A site made entirely of loops poses an awkward chemical problem: exposed backbone groups, charges and hydrophobic side chains lie side by side, and a binder must make up for the water it displaces from the polar ones. The site here belonged to a peptidoglycan recognition protein family domain-containing protein from Streptosporangiaceae.

Target sequence: MSMLSRRDWGARPPKDAYTTLNRTKGVKIHYTGDHVDPALAREHAKCVATVKAIQDHHMDGNGWIDIGYSLVVCPHRTIFQGRGAGHLPAANGAGLNSDHYAILGLVGTSGLTQPPDDLLLGILDAIDYLREHGGAGKEIKGHRDGYSTDCPGEALYTWITSGTPRPTSDDSR

Starting minibinder, 72 residues long: QKIKLSREEIEKMLKEILQEAIAKGYSLAEAQNADPSNPKSMLKYLRAMAKLKLSPKNKKKIEILIKYYEQQ

Predicted starting complex, target first:
Amino acid sequence: MSMLSRRDWGARPPKDAYTTLNRTKGVKIHYTGDHVDPALAREHAKCVATVKAIQDHHMDGNGWIDIGYSLVVCPHRTIFQGRGAGHLPAANGAGLNSDHYAILGLVGTSGLTQPPDDLLLGILDAIDYLREHGGAGKEIKGHRDGYSTDCPGEALYTWITSGTPRPTSDDSR
Amino acid sequence: QKIKLSREEIEKMLKEILQEAIAKGYSLAEAQNADPSNPKSMLKYLRAMAKLKLSPKNKKKIEILIKYYEQQ
Repeated sequence: MSMLSRRDWGARPPKDAYTTLNRTKGVKIHYTGDHVDPALAREHAKCVATVKAIQDHHMDGNGWIDIGYSLVVCPHRTIFQGRGAGHLPAANGAGLNSDHYAILGLVGTSGLTQPPDDLLLGILDAIDYLREHGGAGKEIKGHRDGYSTDCPGEALYTWITSGTPRPTSDDSR
Repeated sequence: QKIKLSREEIEKMLKEILQEAIAKGYSLAEAQNADPSNPKSMLKYLRAMAKLKLSPKNKKKIEILIKYYEQQ
């Protein structure tokens, strides 16, 4: 498991204290609701810049205390700490945030739309982390399961409803 | 008067309010833009919800939650 601390990826400090969250029913998986440059799959520095931009939008555009996700996963099987385990996310929608942590996978509505195997492996690593350190239960759902939205996109949602099968490194078919 | 609510009570009320708003076809943009860890963000959301034509029981929940967040 590869995880970047907030200091490692250059996160801004939260504007105020997080709300404690000791247990959840599980996790909800998100994508970006926007274009994701396919170069993110080759250039990890672009993933770092993208996570920083998302935090800036949430804090400066939405007026949130911090990036709204618990964890963010890039195409390089690397986890970026967001609000983290034990803390209430914001990304699921008002009234839905205490039941599930929020994991963002860096794929979008255009550009990089198909999750690479390393992104899926990173999401499984993030789920394991939240189960071990954040009291997450067994539910693995998409944002659309509690909200009228296309999130997390068809590719991730199909993977979720198929039982999150672990990718194989030698799958040519 | 000070309103005391557990996290569980707050989330239950918010979920019930949201469920009625969905059932009545109201826009969900305000719920998506609310940060439950920021009282000012929550007040903006709850005051928008107070303008909707919701049931008396959910209107009372909104009033209770507004008082709660005003004390934070």

All structures and binding outcomes here were predicted by computation rather than measured. The binder met the target through helix 1, the following loop and one tyrosine of helix 2. Each variant was made from the best design so far and compared with it.

The first variant was K15D+A34F. In helix 1, K15 lay against target L96 and formed a salt bridge with target D99, while A34 in the loop grazed target W64, A90 and A94. The pair underperformed badly in silico. No reliable complex was predicted. Repulsion from D99 or crowding by the phenylalanine could have been responsible.

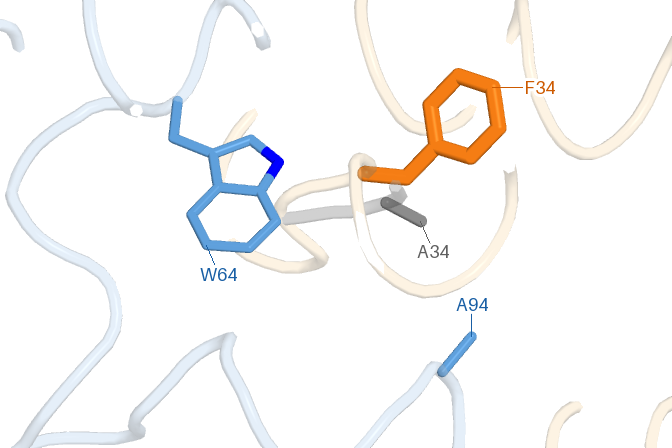
A34F near target W64 and A94, with the old side chain gray, the new one orange and target residues blue. In every panel, a dashed line is a polar contact in that particular model; the text goes by what most predictions agree on, which may be fewer bonds.

Q32F+N38M changed the loop. Q32 hydrogen-bonded to target A91, H143 and Y147, and N38 bonded to the backbone of target G63 while touching target I65. This variant underperformed by a wide margin. F32 still rested on Y147 and M38 on I65, but the hydrogen bonds were gone. Neither edit could be blamed alone.

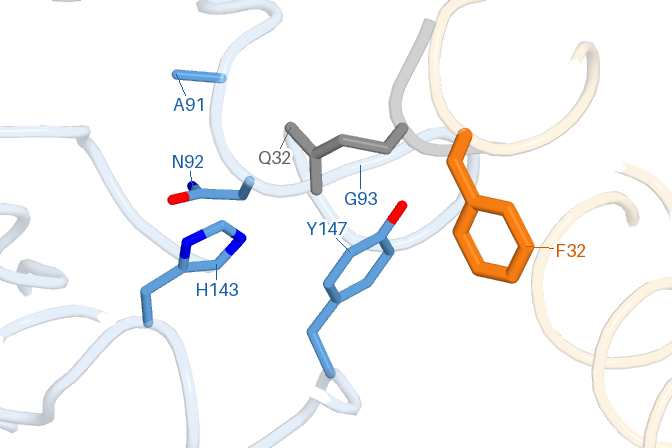
Q32F among target A91, H143 and Y147.

A31M+Q32S replaced the same glutamine along with A31, whose backbone bonded to that of target A94. It performed on a par with the start and was not kept. Both new residues only brushed the target, suggesting that the glutamine's hydrogen bonds were dispensable in this setting.

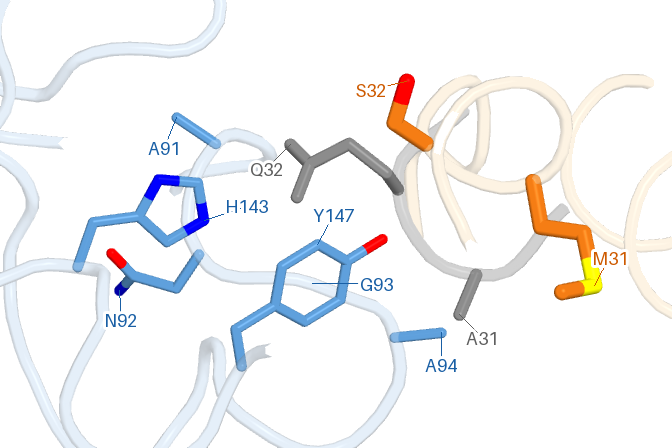
A31M+Q32S near target A91, A94, H143 and Y147.

R7I replaced a helix 1 arginine that leaned on target L88. It outperformed the start in silico and was carried forward. I7 touched target T19 as well as L88, and binder E11 gained contacts with target G95 and N97. The arginine had made no salt bridge to the target, so a compact hydrophobe probably suited this patch better.

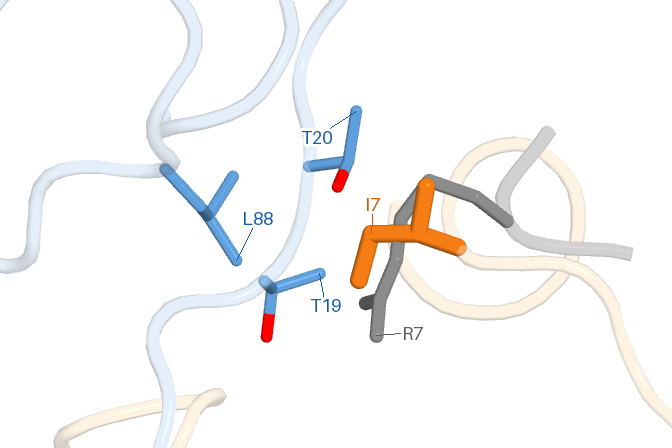
R7I beside target T19, T20 and L88.

Next came A31W+A34L, where A31 had contacted target A94 and Y147, and A34 had only skimmed the surface. The result was a tie, and the edits were dropped. L34 settled against A94, but W31 scarcely reached it, and binder L14, K15 and L18 lost contacts. Gains and losses may have cancelled.

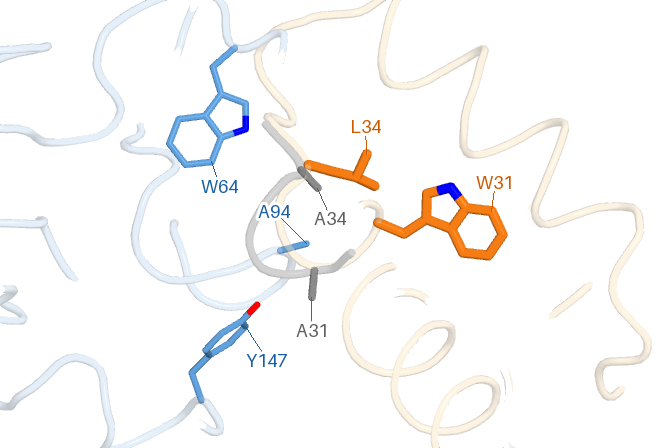
A31W+A34L with target W64, A94 and Y147.

L14K put a charge where a helix 1 leucine covered target G95. It underperformed severely. K14 still reached G95, but binder E11 lost its hold on that glycine, and binder I7 left target L88. Lysine was probably costly to bury against a residue offering no countercharge.

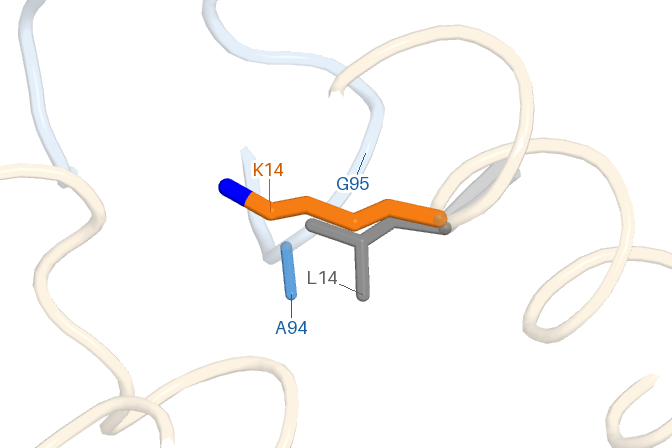
L14K next to target A94 and G95.

S37I replaced a loop serine that hydrogen-bonded to target T19 and touched target I65. The variant underperformed. I37 spread across target Y18, T19, I65 and L88, but the hydrogen bond vanished and binder P36 and N38 lost packing. Extra hydrophobic contact apparently did not repay those losses.

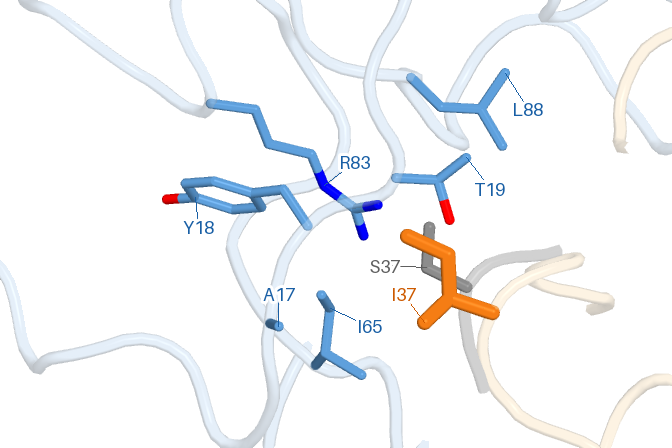
S37I among target Y18, T19, I65 and L88.

In helix 1, E11I replaced a glutamate bonded to the target backbone from G95 to S98. It underperformed heavily, yielding no trustworthy complex. A carboxylate can accept hydrogen bonds from a run of backbone amides and isoleucine cannot, which was the likely cause.

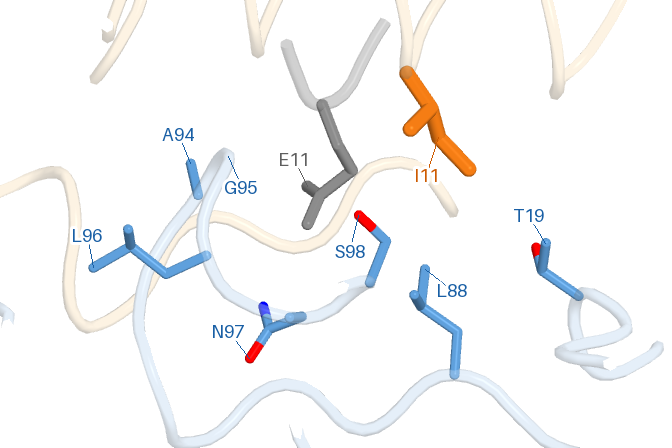
E11I by the target loop from A94 to S98.

A31I enlarged the loop alanine that bonded to target A94 and touched target Y147. It outperformed the best design so far in silico and was retained alongside R7I. I31 itself made no stable target contact, but binder L14 now reached A94 and binder I22 reached Y147. The benefit may have been indirect, through a change in how the loop and helix sat.

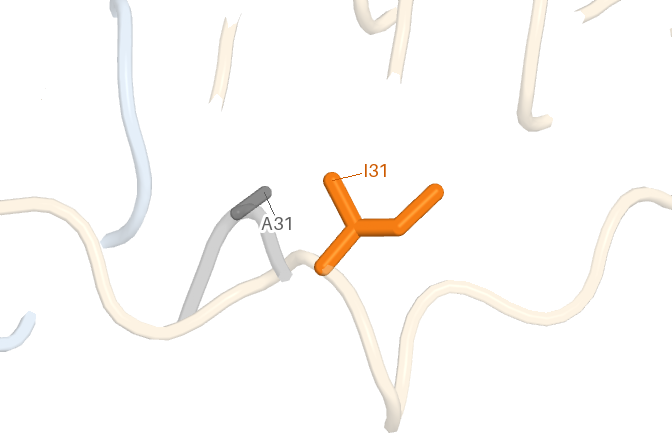
A31I, with the old binder laid onto the new pose and no target residue close enough to draw.

A29G removed the methyl group of a loop residue with no lasting target contact. It underperformed. G29 also stayed clear of the target, and the mixed contact changes elsewhere gave no clear explanation. Glycine may have made the loop too flexible.

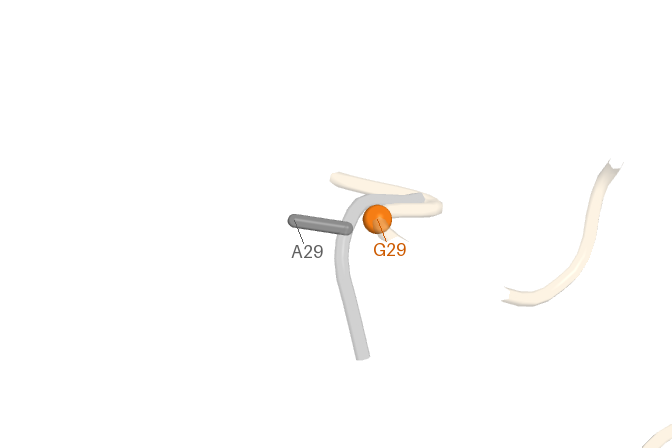
A29G, with the old binder superposed on the new pose and no target residue within drawing range.

L18D introduced an acid where helix 1 rested on target L96 and Y147. This variant underperformed by a large margin. D18 only grazed target A94 and Y147, and binder I22 lost Y147. A short, charged side chain was presumably a poor cover for this hydrophobic patch.

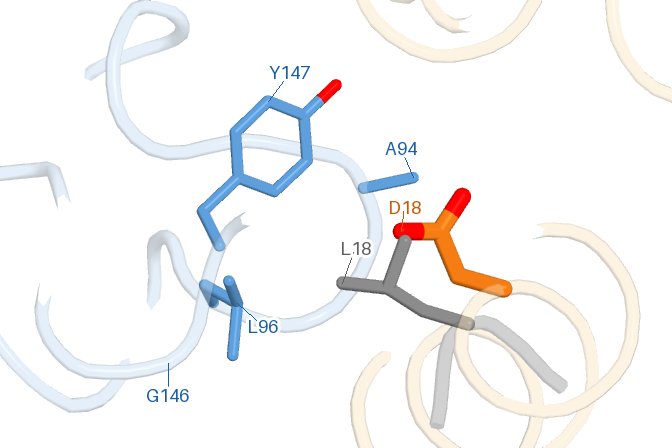
L18D near target A94, L96 and Y147.

D35V+Y45R altered the loop and helix 2. D35 had formed a salt bridge with target R83, bonded to the backbone of target I65 and lain against target W64 and A90, while Y45 touched target A94. The pair underperformed sharply. The binder shifted, with the V35 backbone bonding to target Y147 and R45 to the backbone of A94. Losing the salt bridge plausibly contributed, though the edits were not separated.

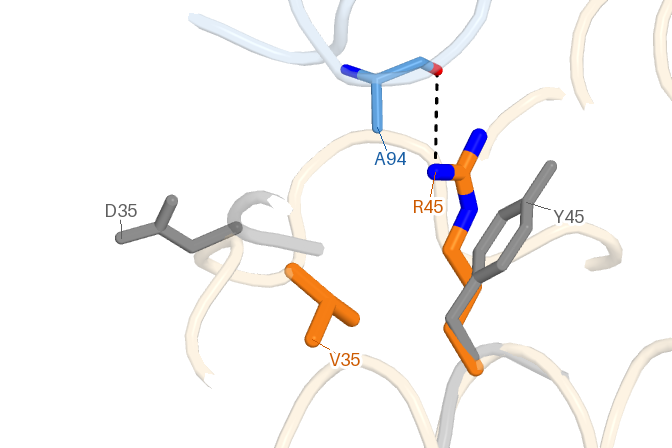
D35V+Y45R near target A94, with the old binder laid onto the new pose.

N38M was then tried alone, on an asparagine that by now only rested against target I65. It underperformed in silico. M38 made glancing contact with the target's K15, G63 and I65, and binder I22 and P36 lost packing. A long nonpolar side chain seemed to fit poorly here.

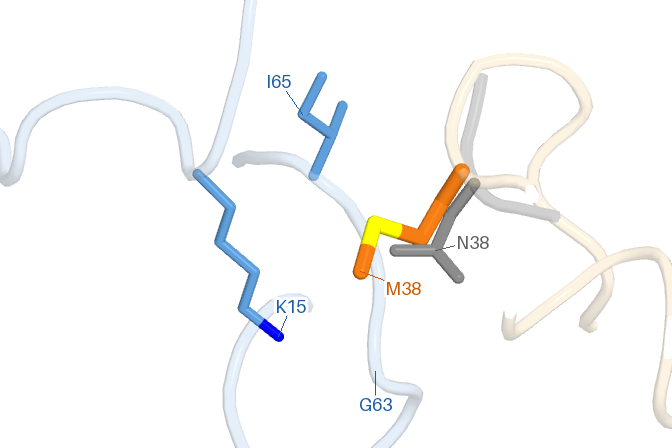
N38M beside target K15, G63 and I65.

L18A+D35E shortened the leucine on target L96 and Y147 and lengthened the acid paired with target R83. The variant greatly underperformed. A18 lost its packing, while E35 kept the salt bridge but not the bond to the backbone of target I65. Either lost hydrophobic cover or altered geometry could have explained the drop.

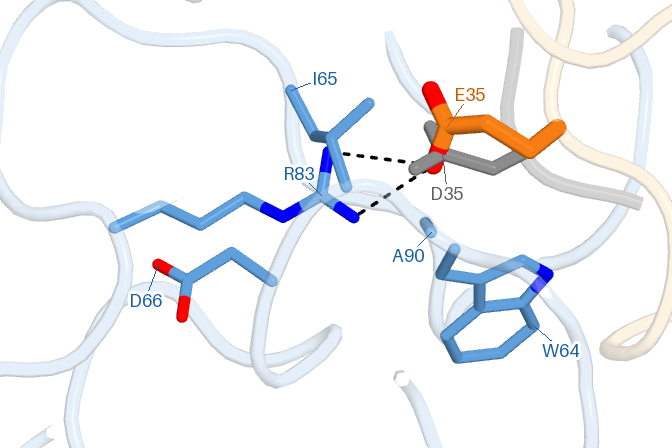
D35E among target W64, I65, R83 and A90.

E11D+S37D placed aspartates at the glutamate holding target G95, N97 and S98 and at the serine bonded to target T19. It roughly matched the best design so far and was set aside. D11 retained hydrogen bonds only to S98, whereas D37 added target Y18 and the backbone of T19. A loss at one position may have masked a gain at the other.

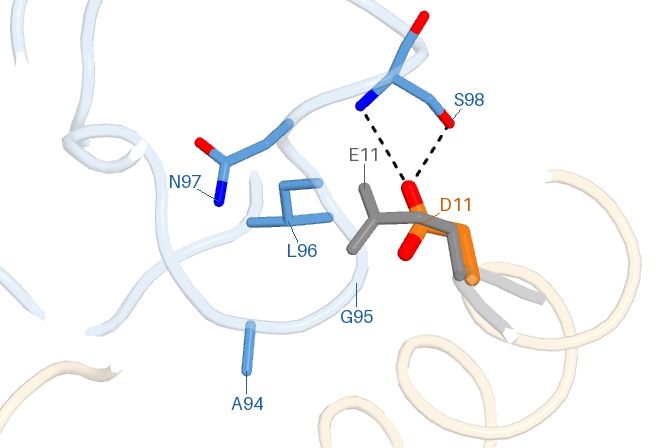
E11D by target G95, N97 and S98.

N33H changed a loop residue that touched target N62 and bonded through its backbone to target W64. Performance was essentially unchanged, so the asparagine stayed. H33 preserved the bond to W64, as might be expected of a main-chain contact.

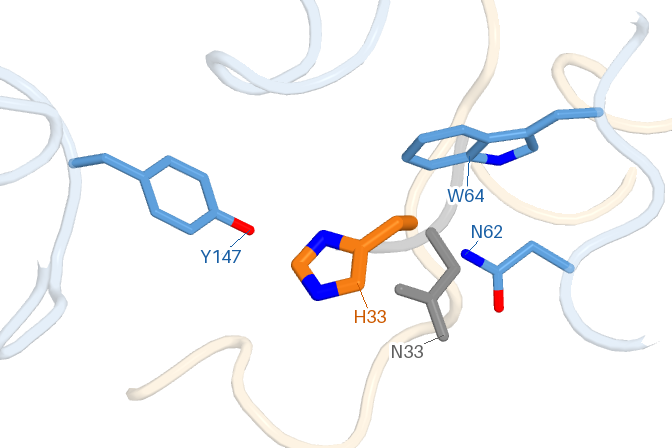
N33H near target N62, W64 and Y147.

L28R+S37D replaced a loop leucine lying on target Y147 and, again, the serine at target T19. The pair outperformed the best design so far in silico, and both edits were kept. R28 hydrogen-bonded to target T149. D37 bonded to T19, lay against target Y18 and I65, and this time formed a salt bridge with target R83. Binder N33 switched its hydrogen bonding to the backbone of target A90 and A91. The new polar contacts probably helped, though neither edit was tested alone.

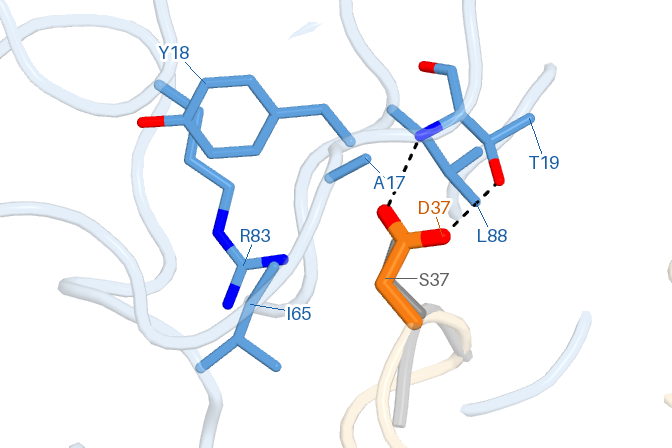
S37D among target Y18, T19, I65 and R83.

N38S shortened the asparagine, which now bonded to the backbone of target G63 and touched target I65. It ran level with the best design so far and was not adopted. S38 kept the hydrogen bond without the packing, suggesting that a small polar residue sufficed.

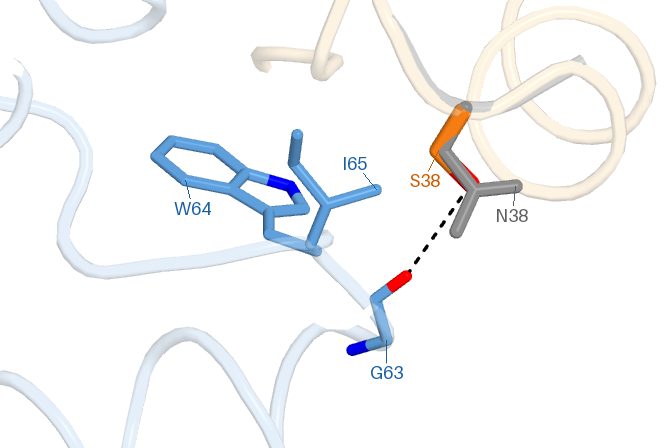
N38S beside target G63, W64 and I65.

The overall best design, R7I+L28R+A31I+S37D, far outperformed the start in silico and had a confidently predicted interface.

Final sequence: QKIKLSIEEIEKMLKEILQEAIAKGYSRAEIQNADPDNPKSMLKYLRAMAKLKLSPKNKKKIEILIKYYEQQ

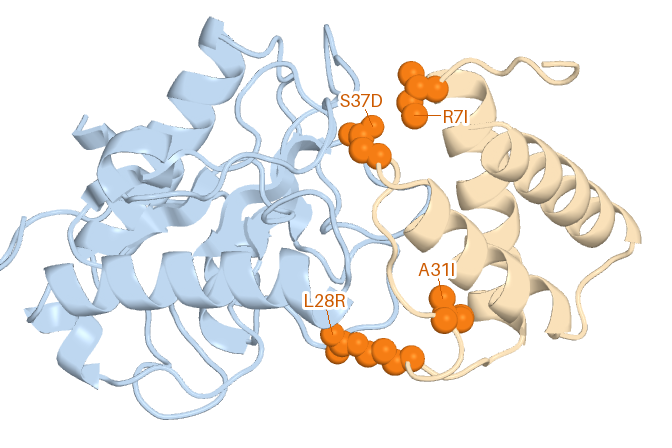
The final complex, with the target pale blue, the binder pale orange and side chains that differ from the start as orange spheres.

Along helix 1, the predictions favored hydrophobic side chains: I7 on target T19 and L88, L14 on target A94 and G95, and L18 on target L96 and Y147. Among them, an acid at binder position 11 engaged the target backbone around S98, and binder K15 paired with target D99. In the binder's loop, they favored aspartates at 35 and 37 facing target R83, the latter in company with binder R28, as well as isoleucine at 31 and a small polar residue at 38. Position 33 tolerated histidine. The predictions argued against placing charge at 14 or 18, putting hydrophobes in place of the polar groups at 11, 37 or 38, and introducing glycine at 29.